Target, a putative bacterial 3-methyladenine DNA glycosylase: MAVRRLRRSFFARHSVAVAPELLGLVLLKDGVGGPIIEAEAYHEEEPSCHAHGGRTARNQSLFLRGGHLYVYRIHRSLCANVSTGPPGSGQGVLVRALLPTDGRDRIARRRGGRPERIWTDGPGKVCQALAISLDDDGQDLLSPGGVRLVDRGHRPRPDDVEVGPRVGISRAVDLPWRFLWHPPRPLGAPRT

Starting binder, a 63-residue minibinder: DDEEDFKEARRIIDELENSPMSPREFRKQLGKALVYLSRLAYNNPDNEEIIEAYEILLELIDR

Predicted complex (target, then binder):
């Protein structure tokens, strides 16, 4: 049976299982974005997750059924996450990086003329490049319009995926729930 | 290919169940097994060997 990553049941799984499978899915807002290359899993049972202390007004989107956007502010940046698991379970996947394949002229402008290699190689940079804001919090990523995920057939080989510790956290620092795809050739070219 | 990926996932699971290792190394190997197995399990819901392996792996996440 063919893979259908853009179904609710795909996102209803544990965040650690979903995170590596988000690699290669294309995150878009208003035609701007590209395939995800770095993702981190968080789960309410471990102390680095915003849901660890329970549901609040600020983190409530993380408890939505899998496949919804959770946006939060940290320092001067925003971070975009994909909710996972059943409704009421606080877990999700942080999108840390993507390749800027769509809407590149807008990304260049939003990233202030910086070199392309550093446009979208961090979670705050992803949100800045795509103009994701707190108003996007709670968006259903599987519905048309707004912030959405698209499957363009980018399927990382497991050998090209690095597994390691998460970045920029002070709790549960030993958990290796960061998944980084090293694509072997430029994305965006048709595979023939 | 799916068969080779499943063999690698099973090898890692056997190590996780049967070999001493530090908690940090255990979780790293678990993450590697997930890279190989989660797609296979989702795509092959009727394959008892794959589903059993995937369920073992999920139970190990909280260990």
């Amino acid at each position: 049976m063919a893979v259908r990553r853009l179904r609710r049941s795909f996102f209803a799984r544990h965040s650690v299982a979903v995170a590596p499978e988000l690699l290669g899915l294309v995150l878009l807002k208003d035609g701007v974005g590209g395939p995800i290359i770095e993702a981190e899993a968080y789960h309410e049972e471990e102390p680095s997750c915003h849901a660890h202390g329970g549901r609040t007004a600020r983190n409530q989107s993380l408890f939505l059924r899998g496949g919804h956007l959770y946006v939060y502010r940290i320092h001067r940046s925003l971070c975009a996450n994909v909710s996972t698991g059943p409704p009421g379970s606080g877990q999700g996947v942080l999108v840390r990086a993507l390749l800027p394949t769509d809407g590149r002229d807008r990304i260049a402008r939003r990233r202030g003329g910086r070199p392309e290699r550093i446009w979208t190689d961090g979670p705050g940079k992803v949100c800045q490049a795509l103009a994701i804001s707190l108003d996007d919090d709670g968006q259903d990523l599987l519905s048309p319009g707004g912030v959405r995920l698209v499957d363009r057939g980018h399927r990382p080989r497991p050998d090209d995926v690095e597994v390691g510790p998460r970045v920029g956290i002070s709790r549960a620092v030993d958990l290796p729930w960061r998944f980084l795809w090293h694509p072997p050739r430029p994305l965006g070219a048709p595979r023939t | 290919d799916d068969e080779e990926d499943f063999k690698e996932a099973r090898r890692i699971i056997d190590e996780l169940e049967n070999s001493p290792m530090s908690p940090r190394e255990f979780r790293k190997q678990l993450g590697k097994a997930l890279v190989y197995l989660s797609r296979l399990a989702y795509n092959n819901p009727d394959n008892e060997e794959i589903i059993e392996a995937y369920e073992i792996l999920l139970e190990l996440i909280d260990r």

The site spans the target's R13 to E21, its R155 to V163, and a loop and strand from D174 to F179. The binder meets it mainly with helix 2, assisted by helix 3. All structures and binding changes here are computed, not measured.

## Round 1

Does L30Y/Y36R/R39E/I61K compromise predicted recognition of the target?

Result: Yes, severely. The variant cannot be placed reliably, so its contacts are unknown. In the starting binder, L30, Y36, R39 and I61 rest against the target's W177, P158, E21 and H14, respectively. E39 could repel the target's E21, but no single mutation can be blamed.

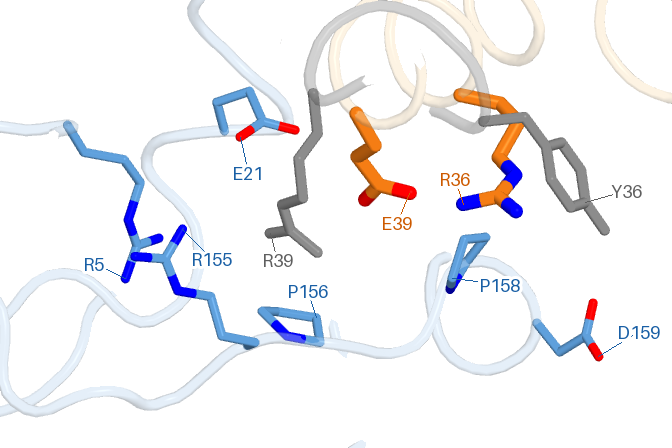
R39E and Y36R overlaid on the earlier pose near the target's E21, R155 and P158, with old side chains gray, new ones orange and target residues blue. Dashes in these pictures mark polar contacts in a single prediction; the text counts only contacts that most of the models share.

## Round 2

Is R24Q/Y42V tolerated without loss of predicted affinity?

Result: No, much is lost, and no dependable pose emerges. On helix 2, R24 forms a salt bridge with the target's D174, while Y42 hydrogen-bonds to its R4 backbone and S9 and lies against F10 and R13. Glutamine lacks the charge, and valine the ring and hydroxyl, so either could matter.

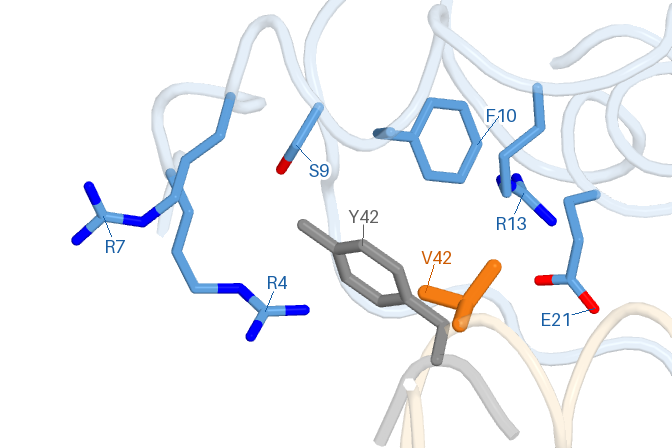
Y42V with the target's R4, S9, F10 and R13.

## Round 3

Is K32R/L34K predicted to bind worse than the running best?

Result: Yes, far worse, again without a trustworthy pose. On helix 2, K32 hydrogen-bonds to the target's V161 backbone and L34 covers its V16. Arginine keeps the charge, so placing lysine on a nonpolar patch seems the likelier problem.

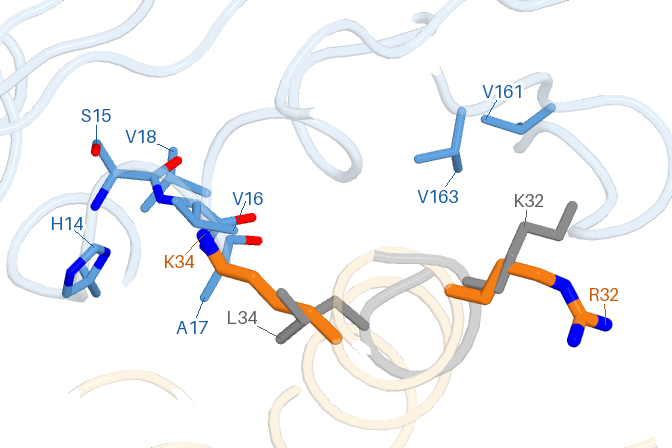
K32R and L34K overlaid on the earlier pose near the target's V16 and V161.

## Round 4

Which direction does predicted binding move with G31A?

Result: Upward. On helix 2, G31 only grazes the target's V163, W177 and F179, whereas alanine packs against F179. The added methyl probably fills a small hydrophobic gap, and alanine also suits a helix better than glycine. G31A joins the running best.

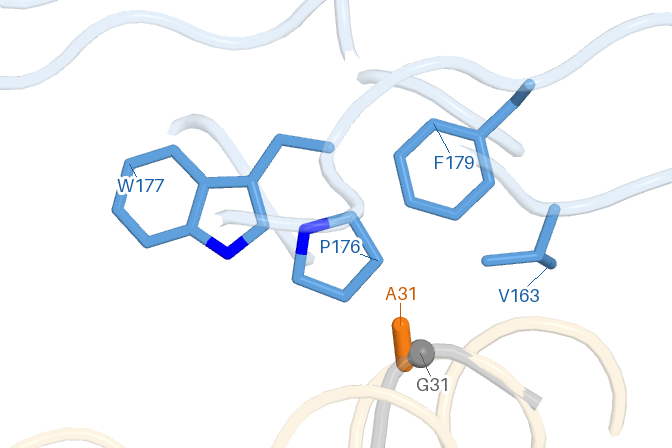
G31A with the target's V163, W177 and F179.

## Round 5

Does R39Y/N43F tend to improve or spoil predicted binding?

Result: It improves it greatly, and both mutations are kept. On helix 2, R39 contacts the target's E21, and N43 by now has no stable partner. The pose shifts: Y39 lies along the target's R155 to P158 and hydrogen-bonds to R191, while F43 packs against R155 and R191. Aromatic rings pair well with arginine and proline, which may explain the joint gain.

The binder's Y42 also leaves the target's F10 for D151 and R155, and the binder's D2 gains a salt bridge with R191.

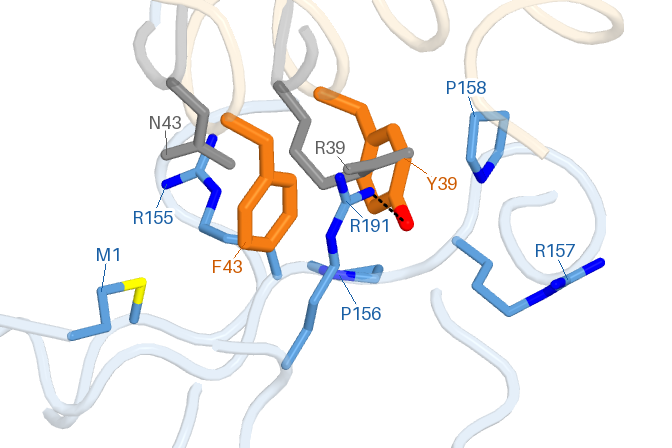
R39Y and N43F near the target's R155 to P158 and R191, with the old binder overlaid on the new pose.

## Round 6

Is R24E/R27K/F43N/Y54D predicted to be affinity-enhancing, affinity-reducing or affinity-neutral?

Result: Strongly affinity-reducing. E24 loses arginine's contact with the target's D174, N43 gives up R155 and R191, and D54 on helix 3 drops tyrosine's hydrogen bonds to R13 and E21. K27 keeps the target's L175 and P176 and adds W177. Losing aromatic contacts while putting acids near acids plausibly outweighs that addition.

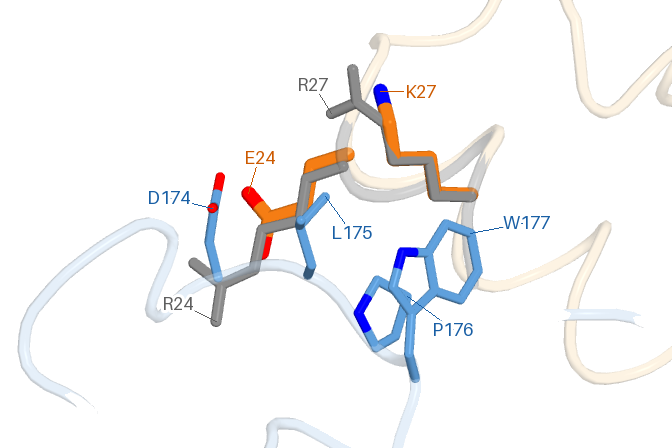
R27K and R24E with the target's D174 to W177.

## Round 7

Does R27H/S38A/L58H/D62Y compromise predicted recognition?

Result: No, recognition improves, and all four are carried forward. On helix 2, H27 still meets the target's L175 and P176, and A38 still meets E21. On helix 3, L58 and D62 make only glancing contact, but H58 hydrogen-bonds to the target's R13 and packs against R13 and A17, while Y62 rests on H14. These new contacts may drive the gain, though no mutation is tested alone.

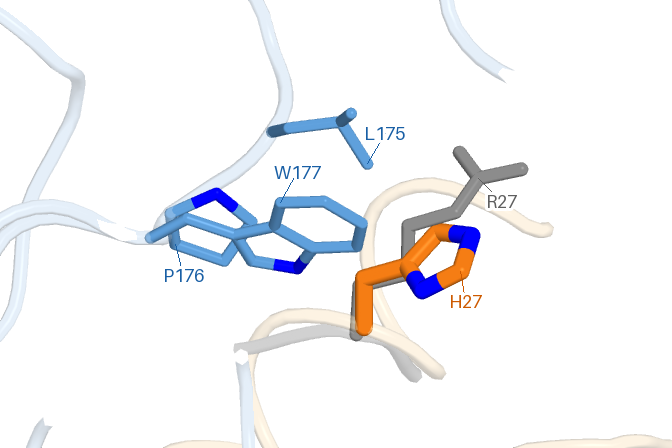
R27H with the target's L175, P176 and W177.

## Round 8

Is Y36H tolerated without loss of predicted affinity?

Result: No, the loss is large. Both rings sit against the target's P158 from helix 2, and elsewhere the binder's H58 slips off the target's A17. Tyrosine's larger ring may cover proline better, but the contacts do not explain so steep a drop.

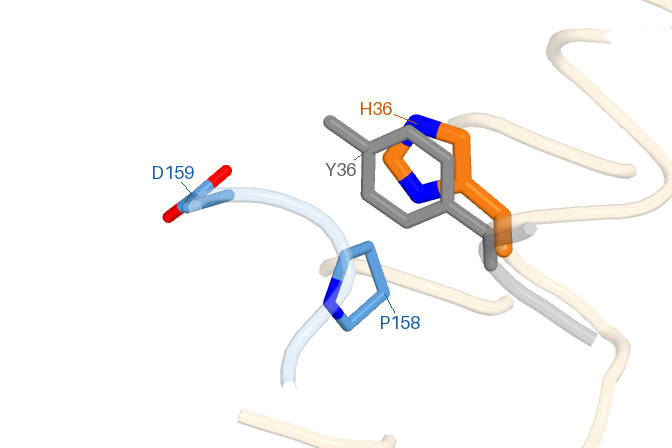
Y36H with the target's P158 and D159.

## Round 9

Is K28L/L34N predicted to bind worse than the running best?

Result: Yes, it is worse. On helix 2, L28 packs against the target's P176, which lysine only brushes. N34 trades leucine's packing on the target's V16 and A17 for a hydrogen bond to the V16 backbone, and the binder's I61 loses V16 too. The polar bond seems a poor substitute for hydrophobic cover.

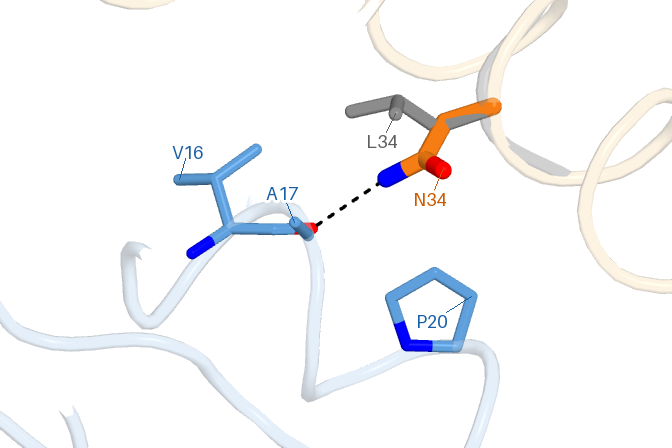
L34N with the target's V16, A17 and P20.

## Round 10

Which direction does predicted binding move with R24Q/Y36H/F43H/Y54D?

Result: Downward. Q24, like R24 at this stage, hardly reaches the target's D174, and H36 stays on P158. H43 keeps the target's R155 but loses R191, and D54 abandons R13 and E21, both plausible costs. The decline is smaller than with Y36H alone, so these effects do not simply add.

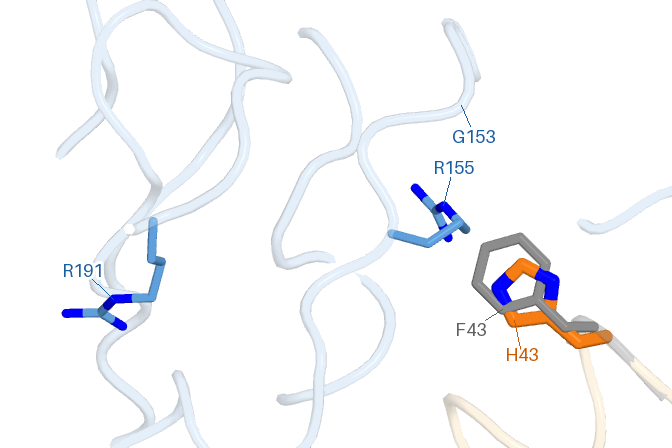
F43H with the target's G153, R155 and R191.

## Round 11

Does K7A/I51Q tend to improve or spoil predicted binding?

Result: It spoils it badly. Neither position, on helices 1 and 3, holds a lasting target contact before or after. Yet the pose shifts, the binder's D2 loses the target's R191, and Y39 leaves R157 and picks up E21. The mutations may disturb how the binder's helices sit together, an indirect effect the contacts cannot confirm.

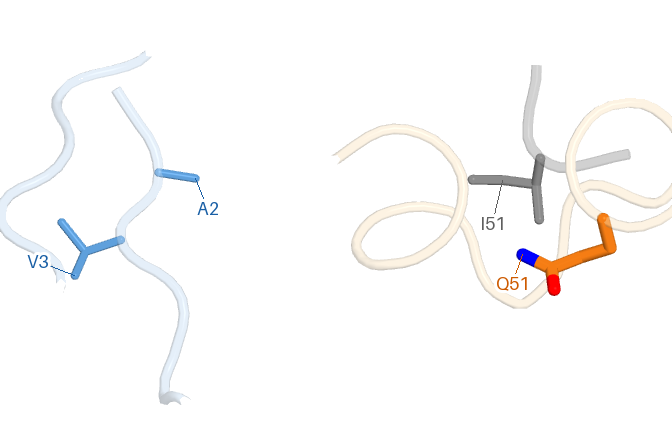
I51Q with the target's A2 and V3.

## Round 12

Is D5E/K28L/L34R/Y62F predicted to be affinity-enhancing, affinity-reducing or affinity-neutral?

Result: Strongly affinity-reducing. The binder's E5 keeps the salt bridge to the target's R157 and adds P158, while L28 gains V163 and P176. R34 still touches the target's V16 and A17, but brings charge to a nonpolar patch, and F62 loses tyrosine's contact with H14. These last two are plausible causes, as is the binder's Y42 losing its hydrogen bond to the target's D151.

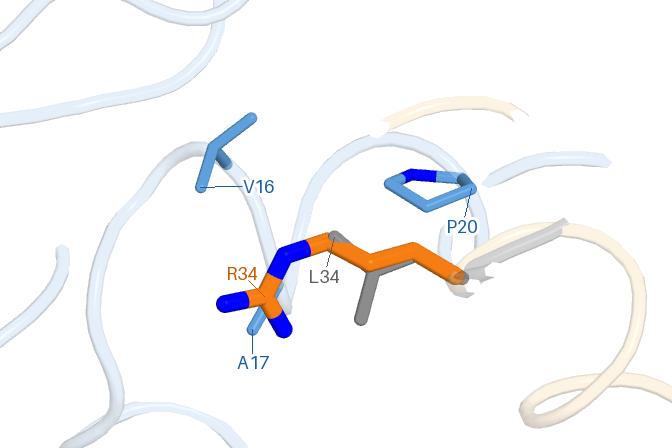
L34R with the target's V16, A17 and P20.

## Round 13

Does K28V compromise predicted recognition?

Result: No, recognition is essentially unaffected, and the running best stands. Valine packs against the target's P176, while the binder's Y54 loses its hydrogen bond to R13. A hydrophobic residue here seems to offer little, and its harmlessness hints that the losses with K28L come from the accompanying mutations.

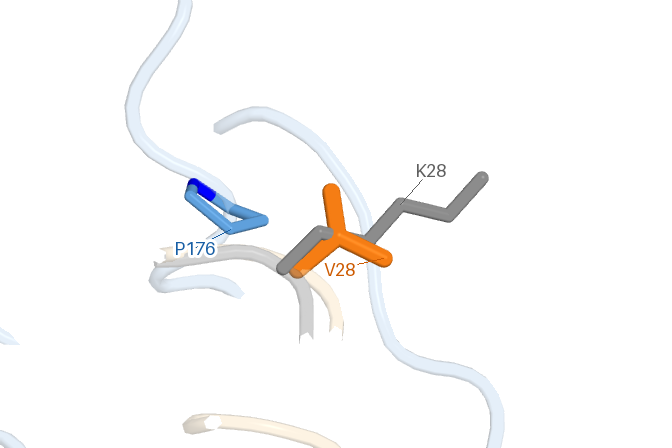
K28V with the target's P176.

## Round 14

Is Y39D/A41K/Y54W/E55R tolerated without loss of predicted affinity?

Result: No, it falls sharply, with no reliable pose. Aspartate removes the Y39 ring that spans the target's R155 to P158, and tryptophan lacks the hydroxyl of Y54, which bonds to R13 and E21. A41, just touching the target's V3, and E55, with no stable partner, both become positive near an arginine-rich surface. Any of these could contribute.

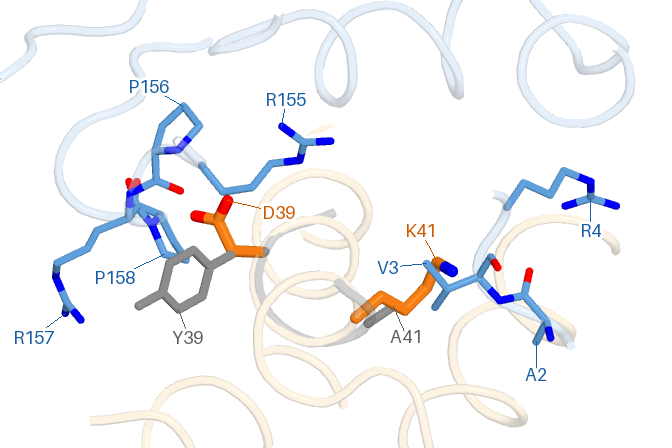
Y39D and A41K overlaid on the earlier pose near the target's V3 and R155 to P158.

## Round 15

Is D5Y predicted to bind worse than the running best?

Result: No, it is about equivalent, and is not adopted. On helix 1, D5 forms a salt bridge with the target's R157 but sits near the like-charged D159. Tyrosine hydrogen-bonds to both and packs against P158 and D159. Losing the salt bridge and some helix 3 contacts may offset these gains.

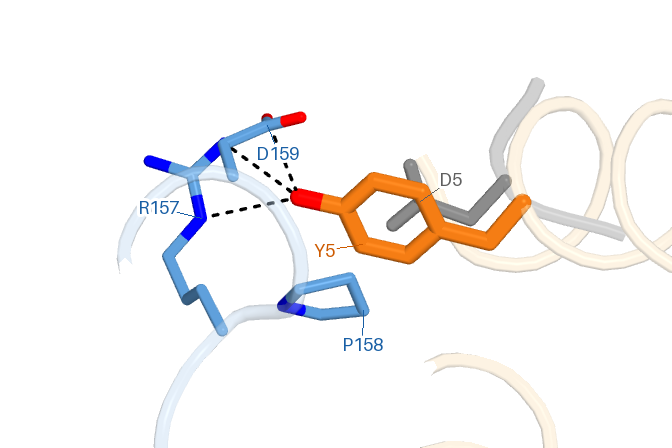
D5Y with the target's R157, P158 and D159.

## What the predictions favor

The best design comes from round 7 and carries R27H/G31A/S38A/R39Y/N43F/L58H/D62Y. It has a confidently modelled interface and is predicted to bind far better than the start.

Final binder: DDEEDFKEARRIIDELENSPMSPREFHKQLAKALVYLAYLAYFNPDNEEIIEAYEILHELIYR

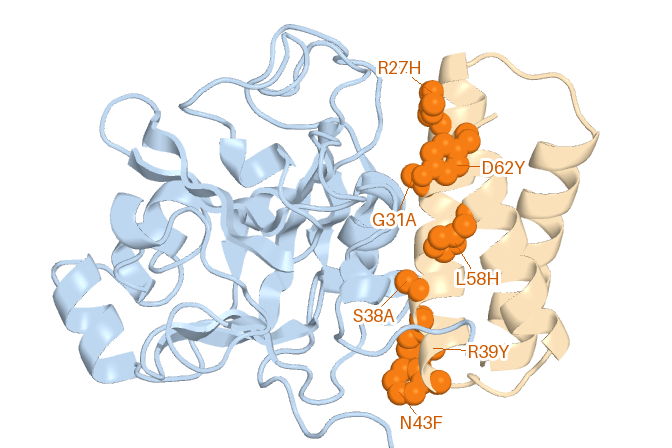
The final complex, with the target pale blue, the binder pale orange and side chains that differ from the start as orange spheres.

The predictions favor an aromatic face on helix 2: Y36, Y39, Y42 and F43 against the target's R155 to P158, D151 and R191. Beside it they favor nonpolar side chains, with a small A31 on the target's F179, V35 on P158, V161 and F179, and L34 on V16 and A17. The binder's H27 covers the target's L175 and P176.

On helix 3, they favor polar rings, with Y54, H58 and Y62 meeting the target's E21, R13 and H14, although the Y54 bond to R13 appears dispensable. On helix 1, D2 and D5 pair with the target's R191 and R157. Binder positions 5 and 28 tolerate some change.

The predictions argue against histidine at binder position 36 and, from combined mutations only, against polar or charged residues at 34, acids at 39 or 54, and replacing F43 with a smaller polar residue. Positions away from the interface, such as 7 and 51, should not be assumed free to change.